Client: The target is a thiol-disulfide isomerase from Verrucomicrobiae: MKTITKLIAVAAMTAGTAFAGEGWLTNIEKAQALAKKEGRMVLVDFTGSDWCPPCKALHSKIFLSKEFKAYAKEKLVLVEIDFPRRKQLSDEQKKYNQAQAKKYGLRGVPMVLVFDSKGKQVHKEVGFRGQSPKAYINNLKSLGKPGS

The starting binder is: GLEEELLELAKKNYSEEQVKVFILYLEFIREEYEEGEISEEMYEMELQSIKEALKGEKEVRNYFYKNQLEVLLEYVKKREQ

Structure prediction before any mutation:
């Protein structure tokens, strides 16, 4: 009973947890090179795509919103650094993600870092409080403006 | 510890019935850790992420309940029929 119930519950809880892979890179250095070339910022989402409740809420409310997608298309290069429970990553990607977690002092997910087009970190946020897409994007816009 | 802190947060933010479901969910995660299905690091990160969800706005807490806690309850109820 419990073992079968656990398998069904795990499958149900991970269902629909595919994150936006389209348009998201998995390498920060490549994203920064592209961002420098195009004059864009880099947004890095350290996440647990198939288990992390605030990560799923952030993805559903913000990253999938039309407002965020429109803003990101023009102004951001997006990077996902995932620590999944069930989803398979290559050994190379697992090693890379763990190295990035150490490099940037990851203590919990979601952690969102933003770098300007020159590679300077201009923002760090851990957790997701439930801000609206408009509020979230307005904050991002303020990071790209001197003296704002 | 952290599990006790999570229970206190849940009690402040959820109904008594929802708290019962939350306790079942914590037990589920702990059992997976104890059975070796997830590492100690993953277990600690998962508990910390639950803490962040419970500290979030009501919409984040409702999302967590509807999409993870209630799903577990529904499956348990079906198996008991």
């Amino acid at each position: 009973m419990k073992t079968i119930t656990k398998l069904i519950a795990v499958a149900a809880m991970t269902a629909g947890t595919a994150f936006a892979g389209e348009g998201w890179l998995t390498n920060i250095e490549k994203a920064q090179a592209l961002a420098k070339k195009e004059g864009r910022m880099v947004l890095v989402d350290f996440t647990g795509s198939d288990w992390c409740p605030p990560c799923k809420a952030l993805h559903s409310k913000i990253f999938l919103s039309k407002e965020f997608k429109a803003y990101a298309k023009e102004k951001l290069v997006l990077v996902e650094i995932d620590f999944p429970r069930r989803k398979q990553l290559s050994d190379e990607q697992k090693k890379y993600n763990q190295a990035q977690a150490k490099k940037y002092g990851l203590r919990g997910v979601p952690m969102v870092l933003v770098f300007d087009s020159k590679g300077k970190q201009v923002h760090k946020e851990v957790g997701f409080r439930g801000q609206s897409p408009k509020a979230y994007i307005n904050n991002l816009k303020s990071l790209g403006k001197p003296g704002s | 510890g952290l599990e006790e802190e999570l229970l206190e947060l849940a009690k402040k933010n959820y109904s008594e019935e929802q708290v019962k479901v939350f306790i079942l969910y914590l037990e589920f995660i702990r059992e997976e850790y104890e059975e070796g299905e997830i590492s100690e690091e993953m277990y600690e990160m998962e508990l910390q992420s639950i803490k962040e969800a419970l500290k979030g706005e009501k919409e984040v807490r409702n999302y967590f309940y509807k999409n993870q806690l209630e799903v577990l309850l529904e499956y348990v109820k079906k198996r008991e029929q």

Consultant: All structures and binding effects here come from computation rather than measurement.

Client: Would V71F/L72G make a stronger or weaker candidate?

Consultant: Weaker, the predictions suggest. In helix 4, V71 rests against target A12 and M13, while L72 grazes target A9. The variant has no reliable placement, perhaps because phenylalanine crowds the target or glycine loosens the helix.

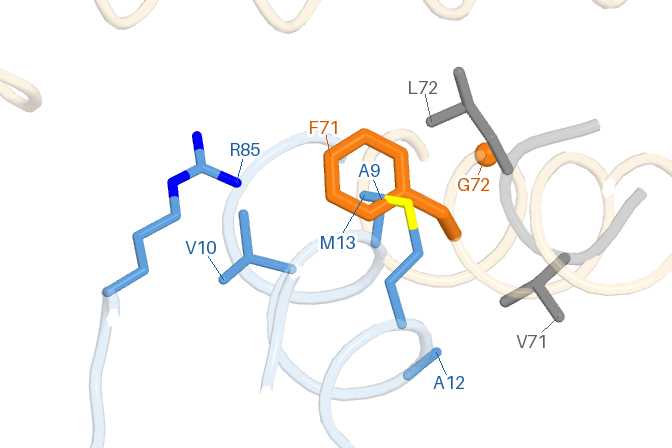
V71F/L72G is laid onto the earlier pose near target A9, A12 and M13, with old side chains gray, new ones orange and target residues blue. Throughout, dashed lines are the polar contacts of just the one model drawn; only those that persist from model to model count as bonds in the text.

Client: Any binding benefit from Y63F?

Consultant: Yes, a predicted benefit. Both rings lie against target K56, A57 and S60, so the contacts don't explain it, though shedding the hydroxyl may make burial easier. This becomes the working design.

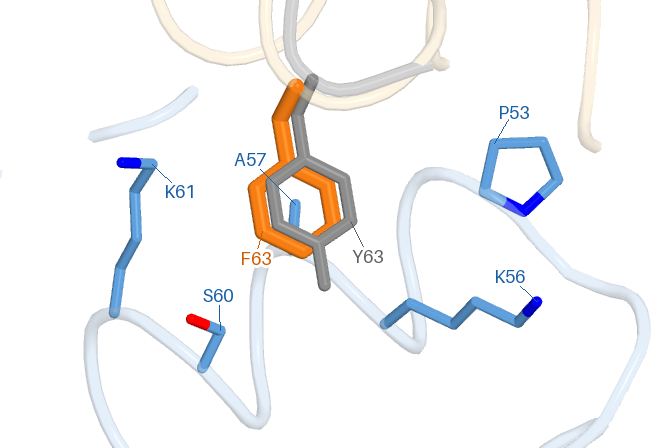
Y63F is shown beside target K56, A57 and S60.

Client: Is E32Q/A53L better, worse or a tie?

Consultant: Far worse, as modelled. In helix 2, E32 forms salt bridges with target R85 and R86; in helix 3, A53 skims target P53 and P54. No convincing complex emerges, and either lost charge or added bulk could be responsible.

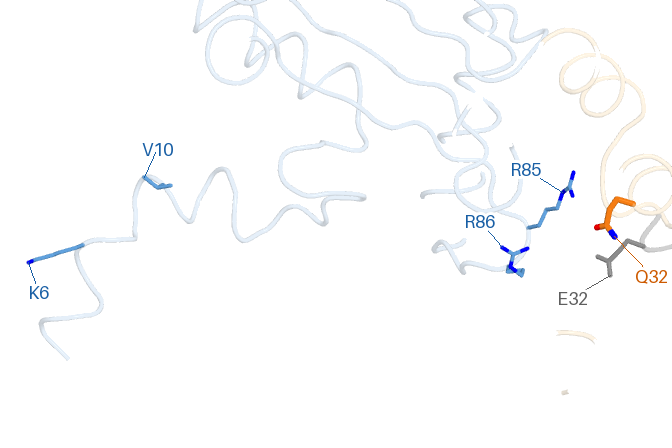
E32Q is shown with target K6, R85 and R86.

Client: Stronger or weaker with F28Y/S49F/F64Q?

Consultant: Much weaker, by prediction. F28 meets target M1, K6, V10 and M13, S49 sits against target C52 and P54, and F64 covers target P53. The variant's position is uncertain, and no single edit can be blamed.

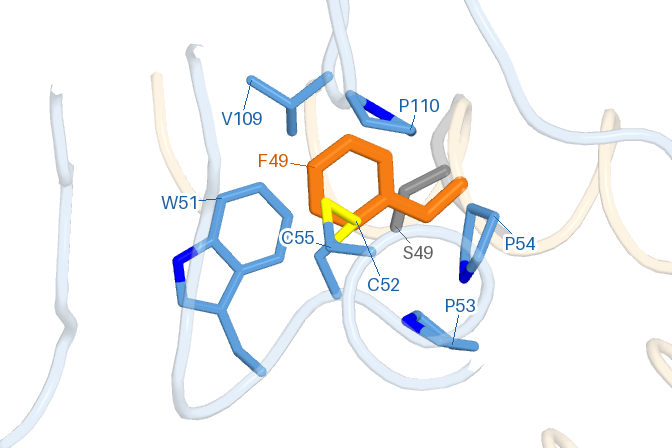
S49F is overlaid on the earlier pose near target W51, C52 and P54.

Client: Does F28D/Y75I help binding?

Consultant: Yes, it is predicted to. The binder shifts, and D28 trades the ring's contacts for target I4, T5 and I8, hydrogen bonding to T5, including its backbone. Aspartate often suits the exposed backbone at a helix's start. Position 75 moves from target I8 and A12 to L7. Both edits join the working design, with the credit undivided.

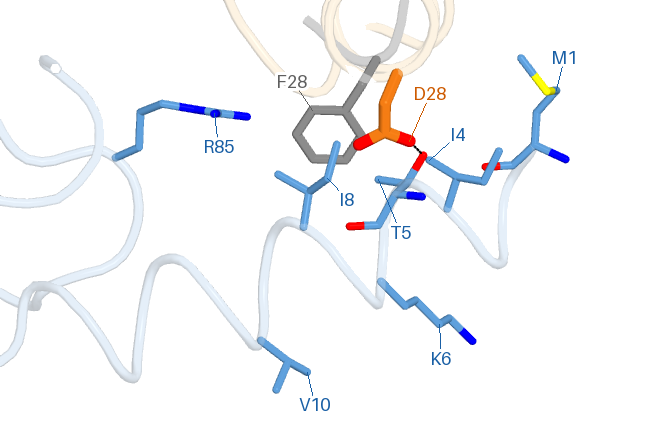
F28D is shown among target I4, T5 and I8.

Client: How would you tag E52F/F63E/I75K?

Consultant: Worse, in the prediction. E52 touches target G127, whereas F52 also reaches target P54, G108, V109 and V126 in a shifted pose. But E63 and K75 lose steady contact, suggesting that charges substitute poorly for those nonpolar side chains.

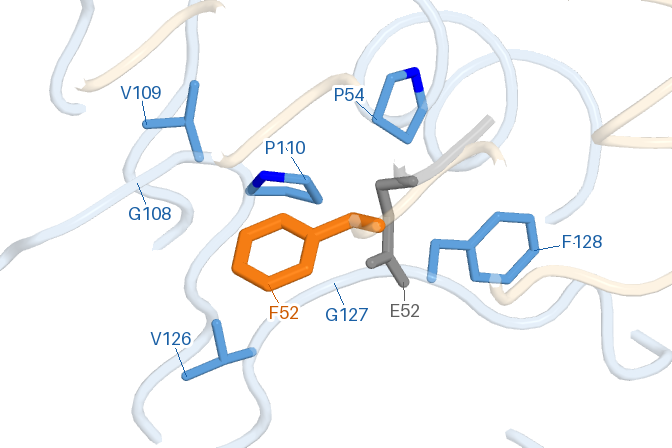
E52F is shown near target P54, V109, V126 and G127.

Client: Is E35D/I75Y a stronger or weaker candidate?

Consultant: Neither; it is predicted to be about equivalent. D35 turns a glancing contact with target K2 into a salt bridge, and Y75 meets target L7 as isoleucine does. D28 loses its bond to the target T5 backbone, possibly offsetting any gain. The working design stays.

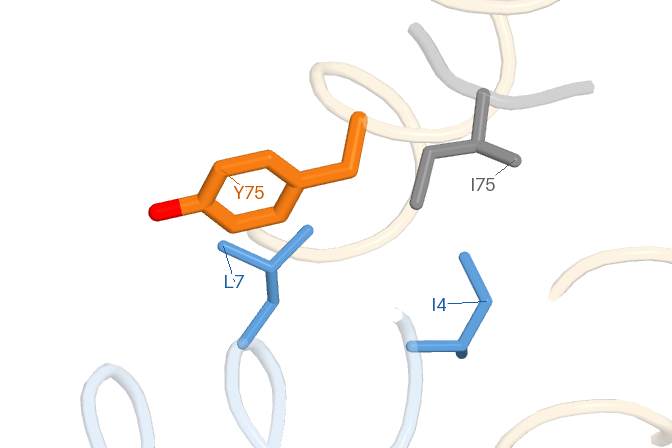
I75Y is shown beside target I4 and L7.

Client: Anything gained from E27L/L72V?

Consultant: No, it's a large predicted liability. Neither residue at 27 holds a target contact, and the shorter V72 loses leucine's contact with target I8. The binder shifts and D28 leaves target I4, so leucine's reach may help seat this region.

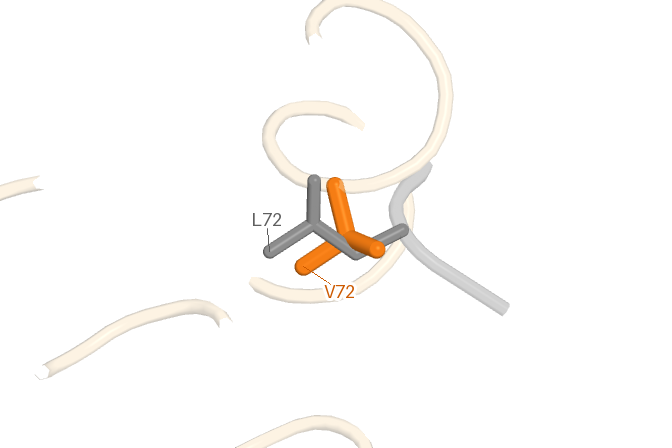
L72V is shown with the old binder laid onto the new pose and no target residue close enough to draw.

Client: Better, worse or tie for F64Q alone?

Consultant: Far worse, computationally. F64 lies against target P53, and with glutamine the binder finds no dependable pose. Aromatic rings stack well on proline, which a flexible amide probably cannot match.

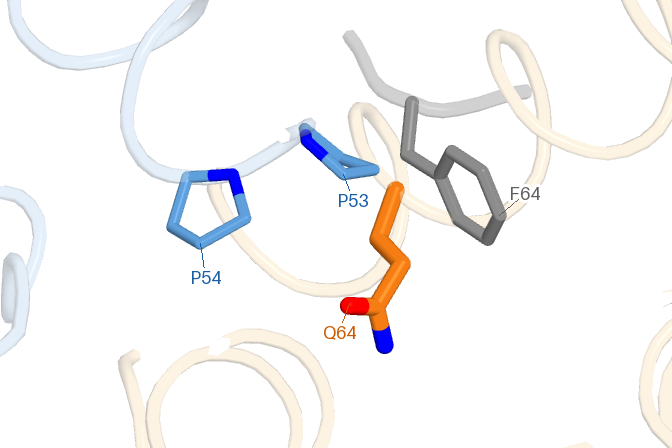
F64Q is shown with target P53 and P54.

Client: Would D28P/F63D/L72N be stronger or weaker?

Consultant: Much weaker, the modelling says, with no trustworthy placement. Proline lacks the carboxylate D28 offers target T5 and can distort a helix. The other edits put polar groups where F63 meets target A57 and L72 meets target I8. Any could contribute.

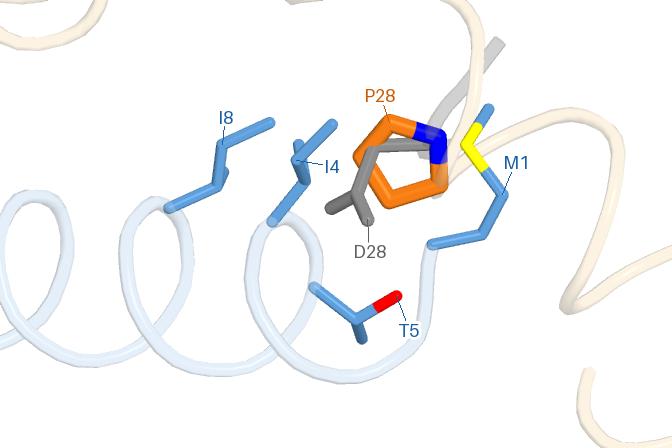
D28P is overlaid on the earlier pose near target I4, T5 and I8.

Client: Is there a benefit from V60Y?

Consultant: None; a severe penalty is predicted. V60, early in helix 4, nestles against target A57 and F128. With tyrosine the binding arrangement is unresolved, probably because the space is too small for a ring.

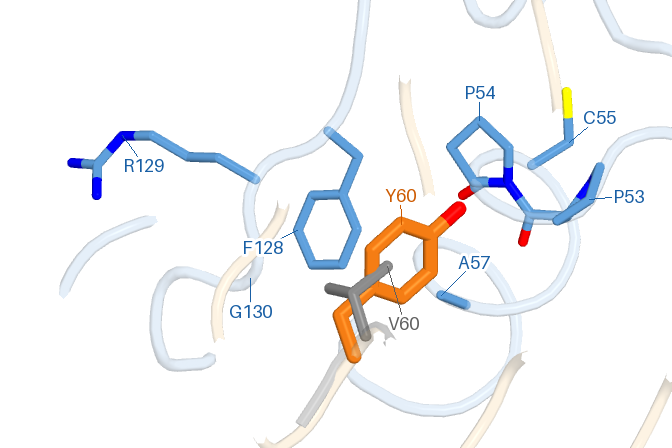
V60Y is laid onto the earlier pose near target A57 and F128.

Client: Which tag fits D28S/Q68M?

Consultant: Far worse, as computed. D28 hydrogen bonds to target T5, and Q68 to the target W51 backbone. Serine is shorter and uncharged, and methionine cannot replace the amide's bond. Either might explain why no credible pose appears.

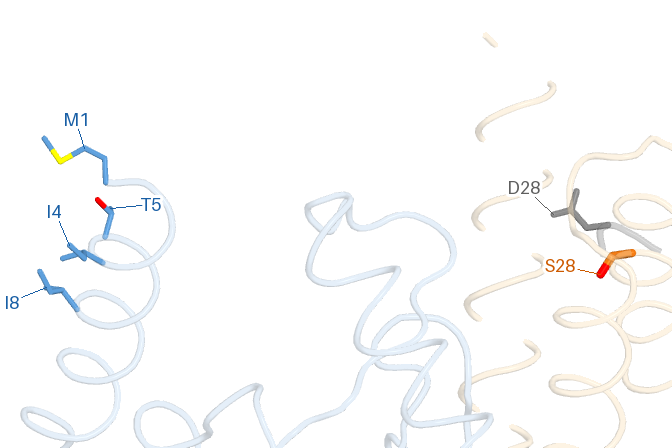
D28S is shown near target I4, T5 and I8.

Client: Stronger or weaker for A53D/G56A/F63G?

Consultant: Far weaker, by prediction. D53 only brushes target P54, and A56, in the loop, loses glycine's faint contact with target R129. G63 gives up the ring's packing as the binder shifts, a plausible cause, though not isolated here.

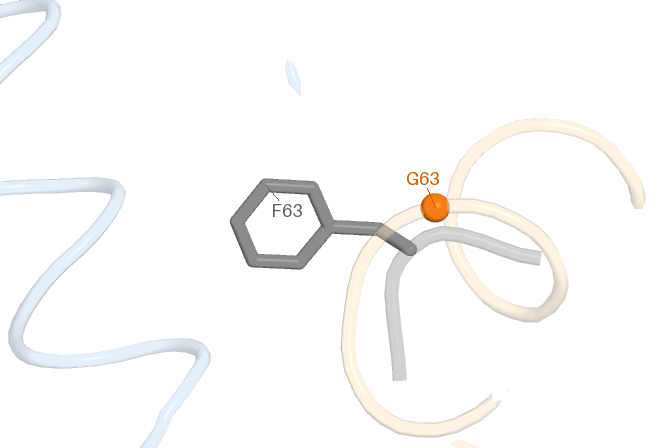
F63G is shown with the old binder laid onto the new pose and no target residue within drawing range.

Client: Does binding benefit from E57D/F63Y?

Consultant: No, it's a predicted liability. In the loop, D57 keeps the backbone hydrogen bond to target R129 but loses glutamate's packing against target R129 and G130. Y63 keeps the same neighbours, yet restores the hydroxyl that step 2 disfavors. Both may cost something.

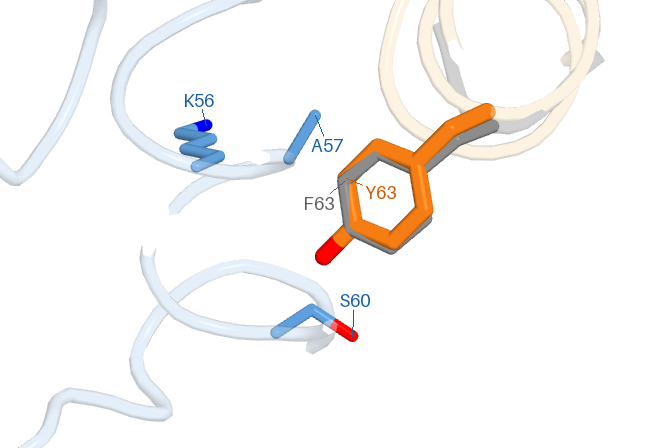
F63Y is shown against target K56, A57 and S60.

Client: Better, worse or tie for F63V/Q68M?

Consultant: Far worse, in the models, with no settled pose. Valine offers target K56, A57 and S60 less surface, and methionine again removes the amide that bonds to target W51. Their effects can't be separated.

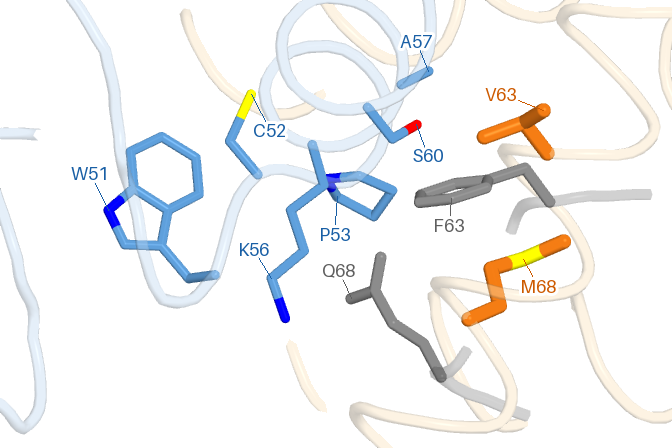
F63V/Q68M is shown near target W51, P53, K56, A57 and S60.

Client: Would Y25L/M42D/F63L be stronger or weaker?

Consultant: Much weaker is the prediction, and the placement is doubtful. Y25 touches target I8, M42 lies on target W51, and F63 covers target A57. Losing either ring, or putting a charge against tryptophan, could spoil that packing.

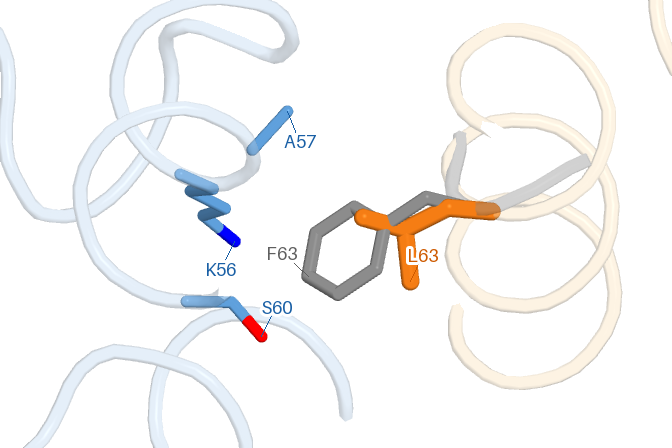
F63L is overlaid on the earlier pose beside target K56, A57 and S60.

Client: Any benefit from E27K/E52S/F64L?

Consultant: None; it's a large computed setback. Position 27 still has no steady partner, S52 swaps target G127 for a hydrogen bond to the target F128 backbone, and L64 still touches target P53. The pose shifts and D28 loses contacts, but the cause is unclear.

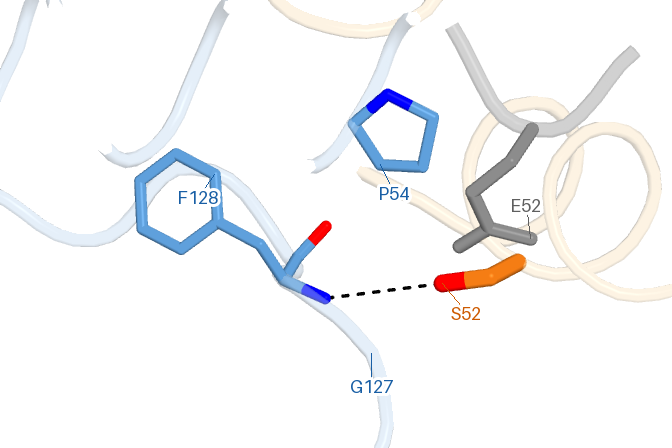
E52S is shown with target P54, G127 and F128.

Client: How would you tag E31D/E52L/E57N?

Consultant: Better, as predicted. D31 eases away from target M1, while L52 extends its packing from target G127 to V126, a natural partner for leucine. N57 keeps the backbone pairing with target R129 and adds hydrogen bonds to the target R129 and G130 backbones. These contacts may explain the gain, though no edit is isolated. All three join the working design.

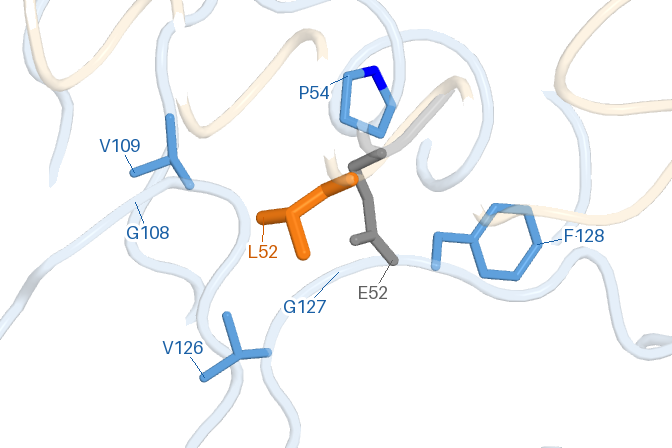
E52L is shown near target V109, V126 and G127.

Client: Is F64Q stronger or weaker in this working design?

Consultant: Weaker, by prediction, though less drastically than in step 9. Q64 still touches target P53, but the binder shifts, S49 loses target P54 and F63 loses target S60. The ring seems to help hold the binder in place, so F64 stays.

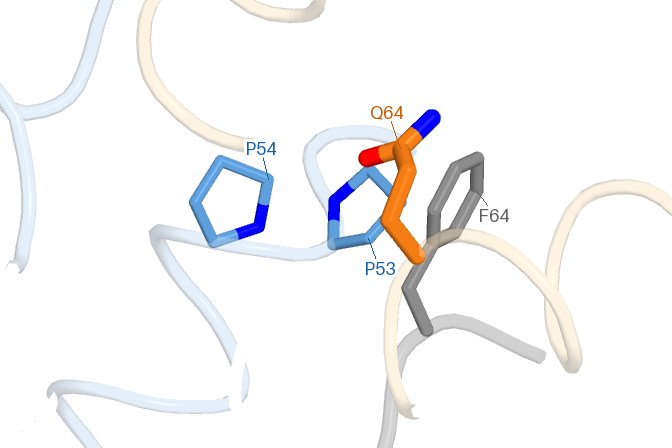
F64Q is shown beside target P53 and P54.

Client: Which design is best overall?

Consultant: The one from step 18, carrying F28D/E31D/E52L/E57N/Y63F/Y75I. It is predicted to be far better than the start, with a confidently modelled interface: GLEEELLELAKKNYSEEQVKVFILYLEDIRDEYEEGEISEEMYEMELQSIKLALKGNKEVRNFFYKNQLEVLLEIVKKREQ

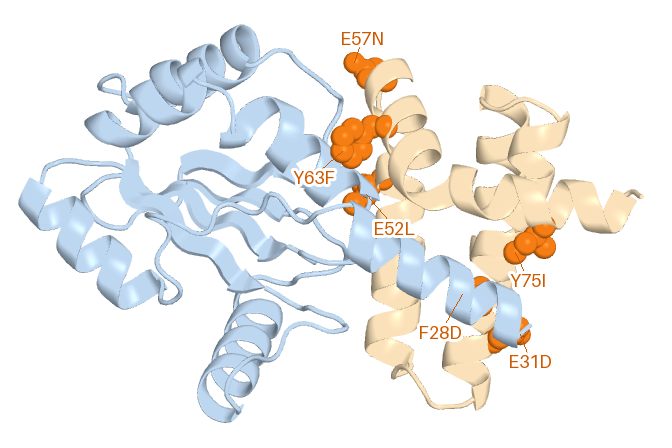
The whole final complex shows the target in pale blue, the binder in pale orange and side chains changed from the start as orange spheres.

Client: What does this target want from a binder?

Consultant: The predictions most clearly favor phenylalanine at binder 64 against target P53, phenylalanine over tyrosine at 63 against target K56, A57 and S60, and compact valine at 60 against target F128.

From grouped edits, they more tentatively favor D28 bonding to target T5, L52 beside target V126, N57 bonding to the target R129 and G130 backbones, and Q68 bonding to the target W51 backbone. The modelled interface also places M42 and M45 on target W51, small S49 and A53 against target P54, and acidic E32 and E46 at target R85, with E59 at target K61. Isoleucine or tyrosine at 75 appears acceptable against target L7.

They disfavor tyrosine at 60 and glutamine at 64. Combinations that shrink or charge 63, replace D28 or L72, or enlarge 49 or 53 also fare poorly, although individual blame remains uncertain.